Target, NrdH-redoxin from Verrucomicrobiota: MPDRTLKIRLFTKSYCGWCHEAIDWLESKGLTFDNLEVISDSSAMQELRDLTGRDMTPSIDVNGEILADFGVDELETWWKSKGFDKAI

Starting antibody Fv: VH: QVQLVQSGAEVKKPGASVKVSCKGSGYTFTKADIHWVRQAPGQRLEWIGEIYPKAGLTYYNQKFKGRVTLTVDISASTAYMELSSLRSEDTAVYYCARIEITKYDPLILDVWGQGTLVTVSS VL: DVVMTQSPLSLPVTPGEPASISCRSSQSLLDSDGTNYLNWYLQKPGQSPQLLIYGASNRFSGVPDRFSGSGSGTDFTLKISRVEAEDVGVYYCMQVLQPPATFGQGTKVEIK

This is the structural model for those sequences.
């Protein structure tokens, strides 16, 4: 399937339980993603602030669409609303 | 009742490895992160690392990177910490502790194991 | 690493009297979500640490109301309004914002 790959960037903090659940959710779907840990990586923190106006995690960028400060239930609803479940 | 029960005391020589177990009970093991903390005699508590059991995700204090490995056996509800290339300064009580994964995330180590004394001597 | 500095390091008390323990961090622990990522633990003699206060000021379940926490940013205080004999042990502050998580030196509270 040419060009159906989602480009996924997940912004996380190390001590963030919902970030761990978001990672598990993505992995359970067989999705590859960049894990951008913002406490240890200041450029990742700056990107998060530029994209969302805040430094709240988890936040996700999928092909330029942003969901900030989410739980897994929100992620599932948003994912379907954007049609990402059909991009596989 | 939520509990973390650790393996017994160990005496090791420099250069050896130690593996400490931490068995959780009274809660859903995959619904909490397990943290490891140590306390050398007369010293402050020191964070070693953490593991998210469901996915096996680990984060280490850079001080211990390359010498510590955190693992889990979900079917046994048991976490493990292995520390290699032991030195005399690794003599400490080693604790496991959990953080329940919740929506409100103030990073609470609410349940601690009883501690495991590891003594490293020649 | 964030350096946590407690004072005093030793605090002899008379039962029934108040006690106050200071904790200072080398960096702000106030996150943009309005939370101070600072927790207080008590390690009683021969025991594992137990949680007292989380988020600088919230008492953990089952902790007596004689314990209170306050402060924001870099300066934090734990107060015991009337010390009881069971309150002896070493009190630690812990920051949980910046990896690696770090602890203060501990404040040993004992009956004089």

The site centred on the target's Lys13–Tyr15 loop and the helix following it. Target Tyr15 lay among heavy-chain His35, Trp47, Glu50 and Leu107 and light-chain Pro99 and Ala101. The heavy-chain loops covered the helix from Gly17 to Asp24, while the light-chain loops reached target Lys13, Ile39 and Asp55.

Residues are numbered sequentially along each chain. All structures and binding effects described here were computed, and none should be taken as an experimental result.

## Light-chain D33L

Asp33, in CDR-L1, only grazed target Met56. Its replacement with leucine was predicted to weaken binding. The mutant could not be placed reliably on the target, so the contacts offered no explanation.

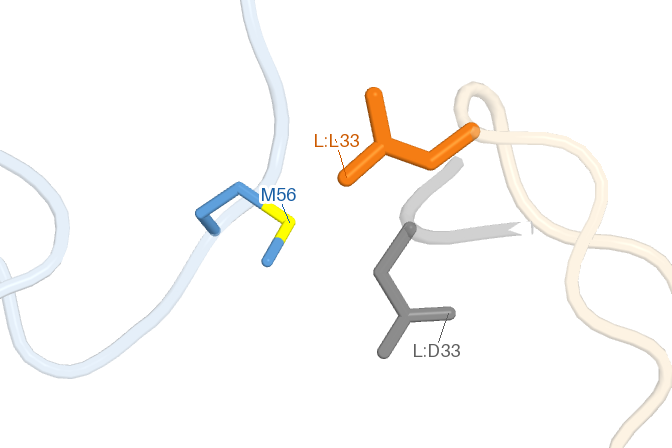
Light-chain D33L beside target Met56, with the old side chain in gray, the new one in orange and the target in blue. Here and below, any dashes link polar atoms that lie close in one sampled model; the description keeps to bonds found in a majority of the models.

## Heavy-chain I99N/K103R

In CDR-H3, Ile99 had no lasting target contact and Lys103 rested against target Trp18. The calculation favored the mutant, which became the incumbent. Arg103 kept the Trp18 contact, formed salt bridges with target Asp69 and Glu74, and hydrogen-bonded to the Asp69 backbone. Its broad guanidinium group plausibly suited this acidic patch, although Asn99, still without a steady contact, may also have contributed.

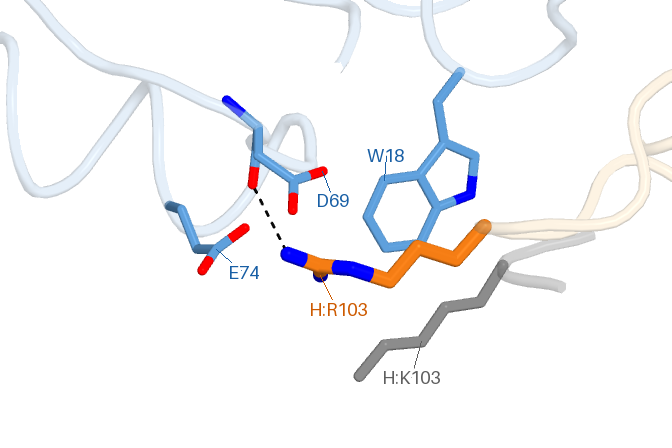
Heavy-chain K103R with target Trp18, Asp69 and Glu74.

## Heavy-chain R103Q/L107F

Arg103 engaged target Trp18, Asp69 and Glu74, and Leu107 lay against target Tyr15. This mutant was predicted to bind far more weakly, and its pose was uncertain. Glutamine cannot form salt bridges and phenylalanine may have crowded Tyr15, but their effects could not be separated.

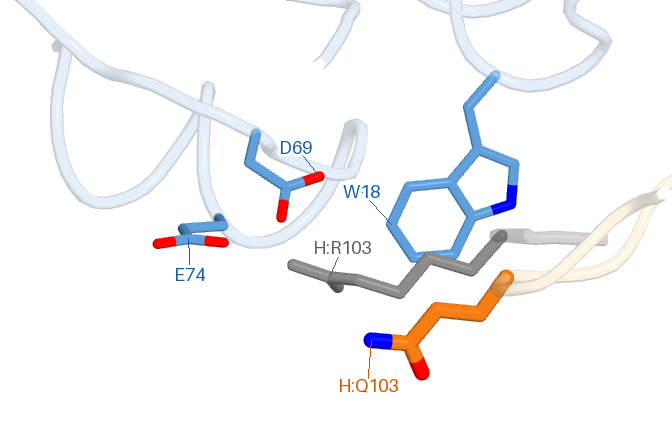
Heavy-chain R103Q with target Trp18, Asp69 and Glu74.

## Heavy-chain N99L/L107V

Asn99 had no consistent partner on the target, whereas Leu107 touched Tyr15. The pair was strongly disfavored by the calculation, and no dependable pose emerged. Valine may have been too short to reach Tyr15, or Leu99 may have disturbed CDR-H3.

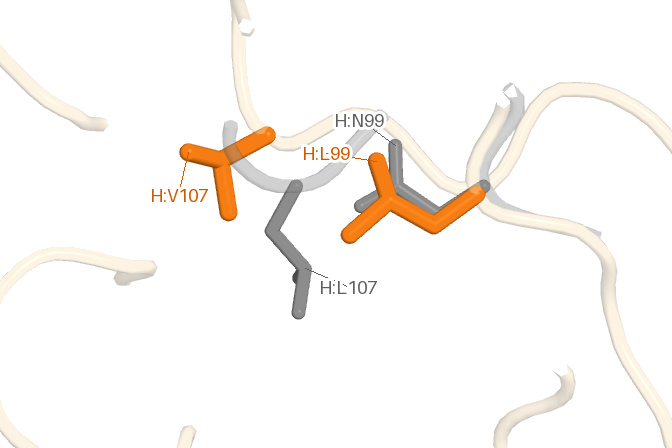
Heavy-chain N99L/L107V, with the old binder laid onto the new pose and no target residue near enough to draw.

## Heavy-chain P106A

Pro106, in CDR-H3, made no persistent contact with the target. Alanine was predicted to strengthen binding and was carried forward. It only brushed target Tyr15, but neighbouring heavy-chain Asp105 gained a salt bridge to target Lys13 and packing against Lys13 and Cys16. Heavy-chain Arg103 lost its links to target Glu74 and the Asp69 backbone in this model. Removing proline's backbone constraint probably let the loop settle differently.

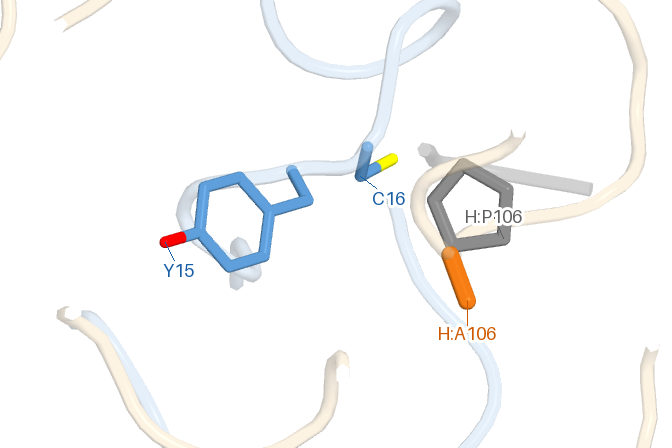
Heavy-chain P106A with target Tyr15 and Cys16.

## Light-chain D31L

Asp31, in CDR-L1, had paired with target Lys13 in the starting design, but in the incumbent it sat near the like-charged target Asp55. The mutant was predicted to bind more tightly and took over as incumbent. Leu31 nestled against target Ile39, Met45 and Asp55, and the heavy-chain Thr102 backbone gained a hydrogen bond to target Trp18. The likely benefit was an exchange of charge repulsion for hydrophobic packing.

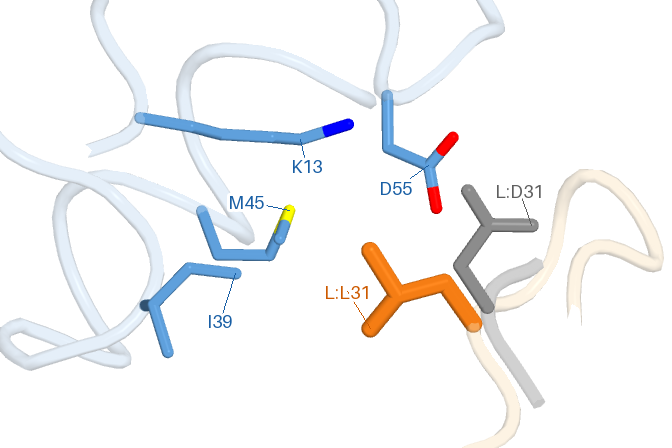
Light-chain D31L with target Lys13, Ile39, Met45 and Asp55.

## Heavy-chain E100P/light-chain P99E

Heavy-chain Glu100 had no stable target contact, and light-chain Pro99 lay against target Ser14 and Tyr15. Predicted binding was essentially unchanged, so the incumbent stayed. Glu99 kept that packing and hydrogen-bonded to Ser14, while light-chain Ser32 lost a hydrogen bond to target Arg49. Gain and loss may have cancelled.

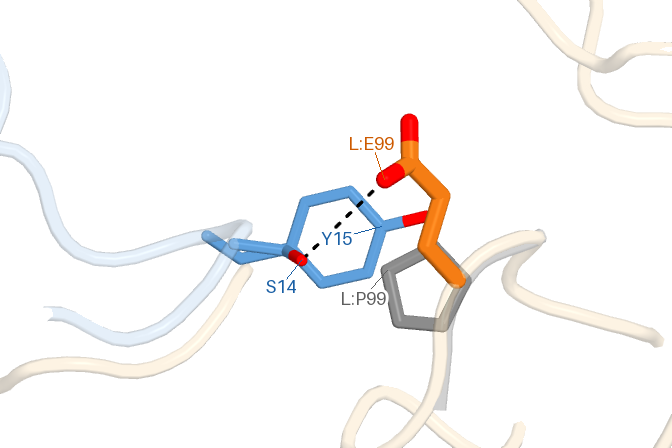
Light-chain P99E with target Ser14 and Tyr15.

## Light-chain L97V/Q98Y

Leu97 and Gln98, in CDR-L3, both touched target Ile39. Together the replacements were predicted to weaken binding. Both new residues still reached Ile39, but light-chain Leu31 lost target Ile39 and Met45, and heavy-chain Asp105 lost target Cys16. Reshaping this edge may have displaced nearby packing, though neither replacement was tested alone.

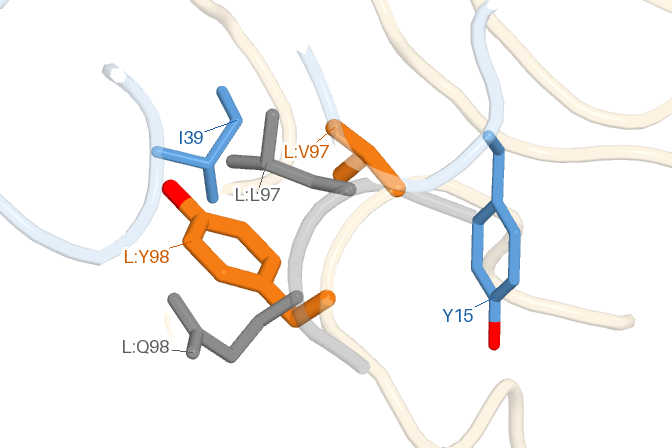
Light-chain L97V/Q98Y with target Tyr15 and Ile39.

## Light-chain P99R

Pro99 sat in CDR-L3 against target Ser14 and Tyr15. The calculation disfavored arginine here. It retained those contacts and added hydrogen bonding to Ser14, yet heavy-chain Tyr52 and Tyr59 parted from target Glu21 and His20, respectively. Since the glutamate mutant had been tolerated, arginine's greater length or positive charge was a likelier cause than the loss of proline.

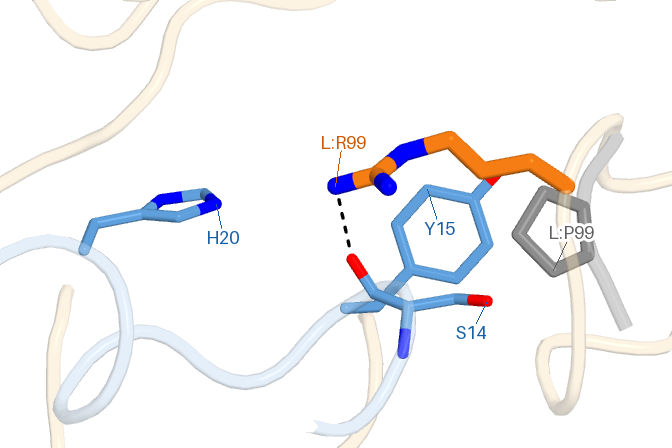
Light-chain P99R with target Ser14, Tyr15 and His20.

## Heavy-chain D105E/light-chain V96T

Heavy-chain Asp105 formed a salt bridge with target Lys13, touched Cys16 and hydrogen-bonded to Thr57, while light-chain Val96 skimmed target Tyr15. The calculation put the mutant about level with the incumbent, and it was not kept. Glu105 preserved those contacts and also reached target Met56 and the Thr57 backbone, and Thr96 remained marginal. The gains were perhaps offset because Glu105 approached the acidic target Asp69 and light-chain Leu31 lost target Ile39.

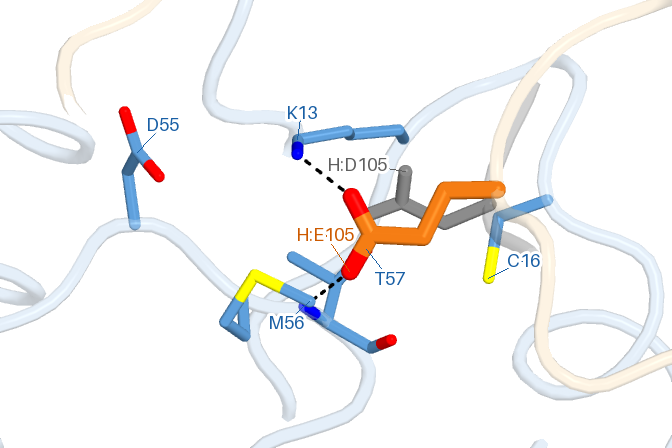
Heavy-chain D105E with target Lys13, Cys16, Asp55, Met56 and Thr57.

## Heavy-chain L107N

Leu107 formed part of the pocket around target Tyr15. With asparagine there, the antibody was predicted to bind more weakly. Asn107 held no steady contact, and light-chain Ser32 lost its hydrogen bond to target Arg49. A smaller, polar side chain apparently could not replace leucine's hydrophobic surface against the ring.

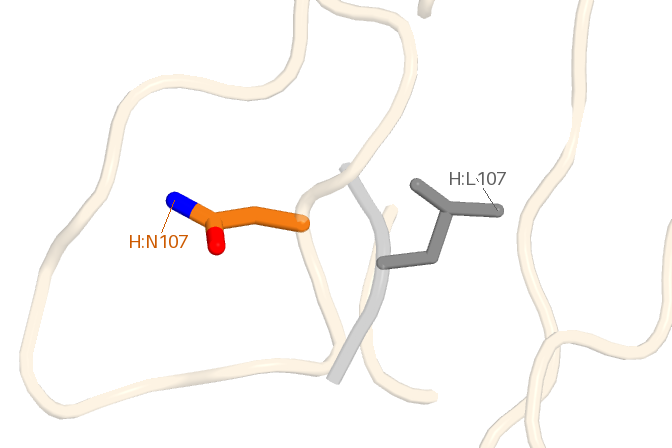
Heavy-chain L107N, with the old binder laid onto the new pose and no target residue near enough to draw.

## Heavy-chain I101V/A106M

Ile101 lay against target Gly17, Trp18 and Glu21, and Ala106 was just within reach of target Tyr15. Binding was predicted to weaken sharply. The new residues kept the same partners, but heavy-chain Tyr52 lost target Asp24, and light-chain Leu31 and Pro99 lost target Ile39 and Ser14. These scattered losses suggested a shifted fit, which either replacement could have caused.

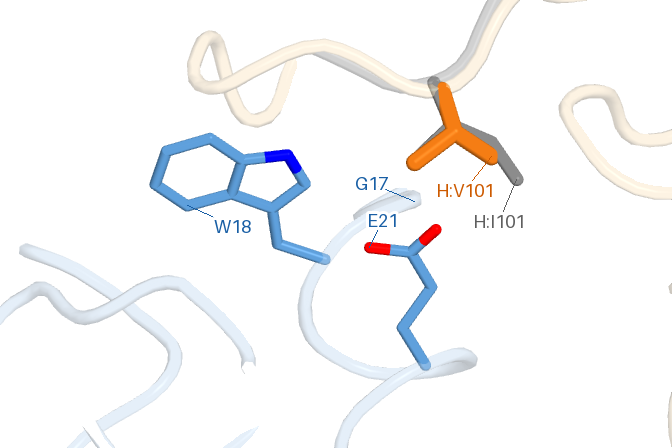
Heavy-chain I101V with target Gly17, Trp18 and Glu21.

## Heavy-chain L57I/light-chain P99R

Heavy-chain Leu57, in CDR-H2, touched target Ile23, and light-chain Pro99 touched target Ser14 and Tyr15. The calculation heavily disfavored the combination. Both positions kept their packing, Arg99 hydrogen-bonded to the Ser14 backbone, and light-chain Asp33 gained a salt bridge to target Lys13. However, heavy-chain Tyr59 lost target His20, light-chain Leu31 lost target Met45, and the light-chain Ser32 backbone released target Asp55. The His20 loss echoed P99R alone, and the branching of Ile57 may have added to the cost.

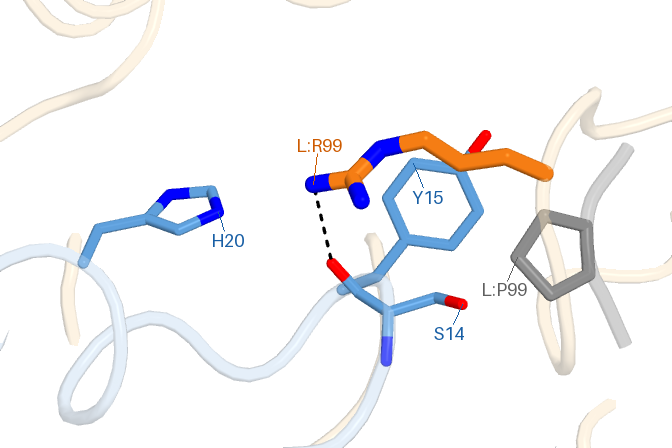
Light-chain P99R with target Ser14, Tyr15 and His20.

## Light-chain D33G

In the incumbent, Asp33 rested on target Met56, close to the negative charge of target Asp55. Glycine made no appreciable difference to predicted binding and was not adopted. Its backbone hydrogen-bonded to Asp55, but heavy-chain Thr102 lost its bond to target Trp18, and light-chain Leu31 and Pro99 lost target Ile39 and Ser14. These losses may have balanced any relief from repulsion.

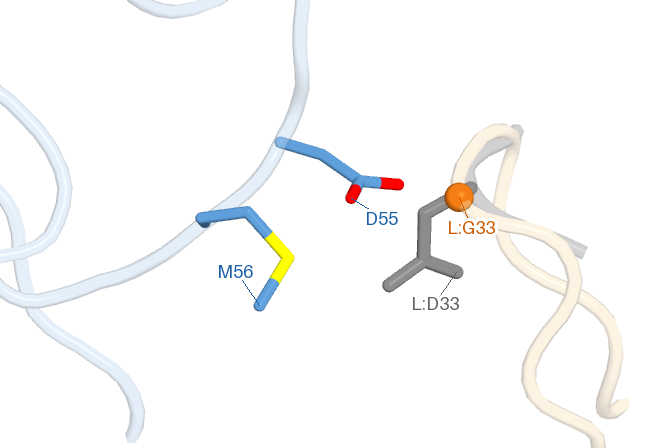
Light-chain D33G with target Asp55 and Met56.

## Heavy-chain H35L

His35, in CDR-H1, lay against target Tyr15. Leucine was predicted to weaken binding greatly. It made no sustained contact, and light-chain Leu31 and Pro99 came away from target Ile39 and Ser14. The pocket probably depended on histidine's flat shape or polarity, neither of which leucine supplies.

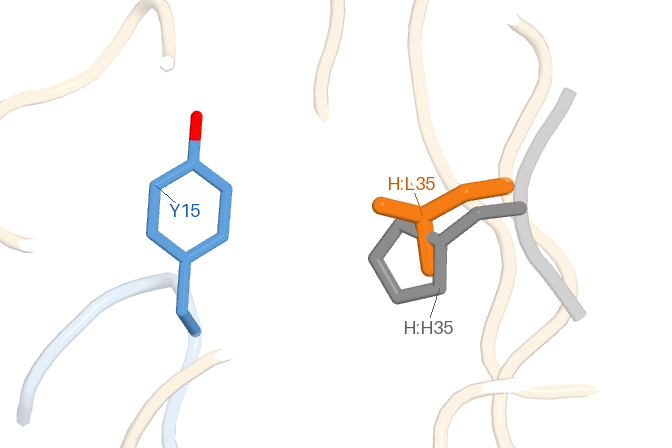
Heavy-chain H35L with target Tyr15.

## Heavy-chain I101K/light-chain Y37D

Heavy-chain Ile101 covered target Gly17, Trp18 and Glu21, and light-chain Tyr37 hydrogen-bonded to target Lys13. The mutant was predicted to bind much more weakly, with no trustworthy pose. Although the new charges looked complementary to Glu21 and Lys13, burying either may have cost more than an ion pair could repay.

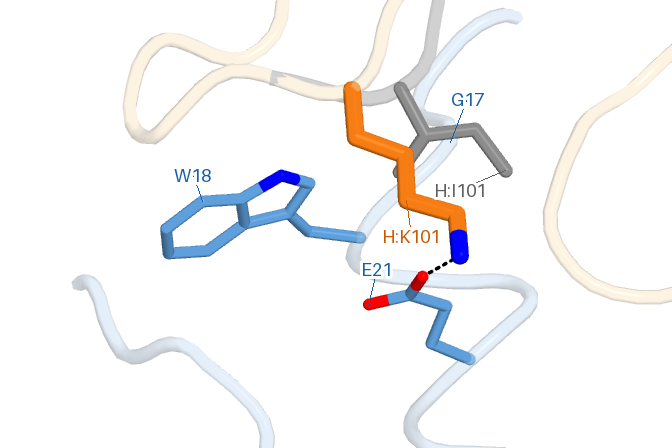
Heavy-chain I101K with target Gly17, Trp18 and Glu21.

## Heavy-chain D33Y

Asp33, in CDR-H1, hydrogen-bonded to target His20. Tyrosine was strongly disfavored by the calculation, which left the complex poorly defined. The replacement presumably broke that bond and put a bulky ring where there was little room.

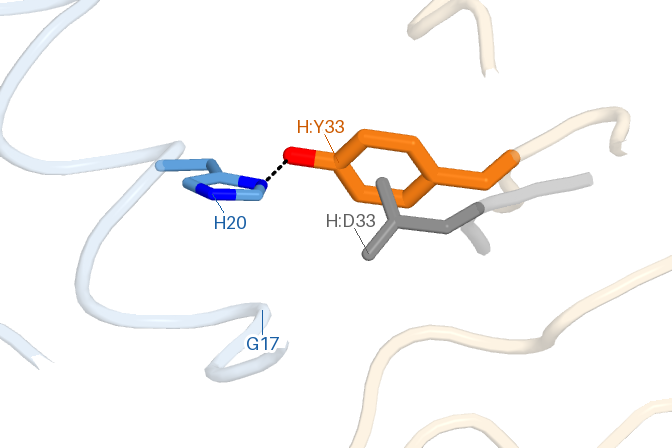
Heavy-chain D33Y with target Gly17 and His20.

## The resulting design and the target's preferences

The best design carried heavy-chain I99N/K103R/P106A and light-chain D31L. It had a confidently modelled interface and was predicted to bind far more tightly than the start.

Its sequence: VH: QVQLVQSGAEVKKPGASVKVSCKGSGYTFTKADIHWVRQAPGQRLEWIGEIYPKAGLTYYNQKFKGRVTLTVDISASTAYMELSSLRSEDTAVYYCARNEITRYDALILDVWGQGTLVTVSS VL: DVVMTQSPLSLPVTPGEPASISCRSSQSLLLSDGTNYLNWYLQKPGQSPQLLIYGASNRFSGVPDRFSGSGSGTDFTLKISRVEAEDVGVYYCMQVLQPPATFGQGTKVEIK

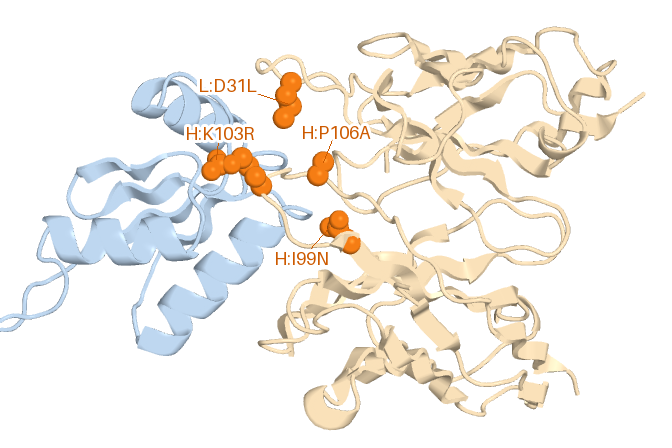
The final complex, with the target in pale blue, the binder in pale orange and side chains that differ from the start as orange spheres.

The predictions favored preserving the pocket around target Tyr15, especially the imidazole of heavy-chain His35 and the aliphatic side chain of heavy-chain Leu107. Along the target helix, they favored the small, acidic heavy-chain Asp33 at His20. Heavy-chain Ile101 covered the start of that helix, and both mutants that altered it were strongly disfavored, though each carried another replacement. Heavy-chain Tyr52, Lys54 and Tyr59 also held the helix but were never varied.

Around this core, the favored designs matched the local chemistry. They placed heavy-chain Arg103 by target Trp18 and Asp69, an acid at heavy-chain 105 by target Lys13, and hydrophobic light-chain Leu31 by target Ile39 and Met45. Alanine was preferred to proline at heavy-chain 106, apparently for its effect on the loop.

The predictions argued against aspartate at light-chain 31, leucine at light-chain 33, arginine at light-chain 99, leucine at heavy-chain 35, a bulky ring at heavy-chain 33 and a small polar residue at heavy-chain 107. Several mutants added a local hydrogen bond while losing packing elsewhere and showed no predicted gain, so the calculation appeared to favor chemistry that fitted its own patch while leaving the wider interface seated.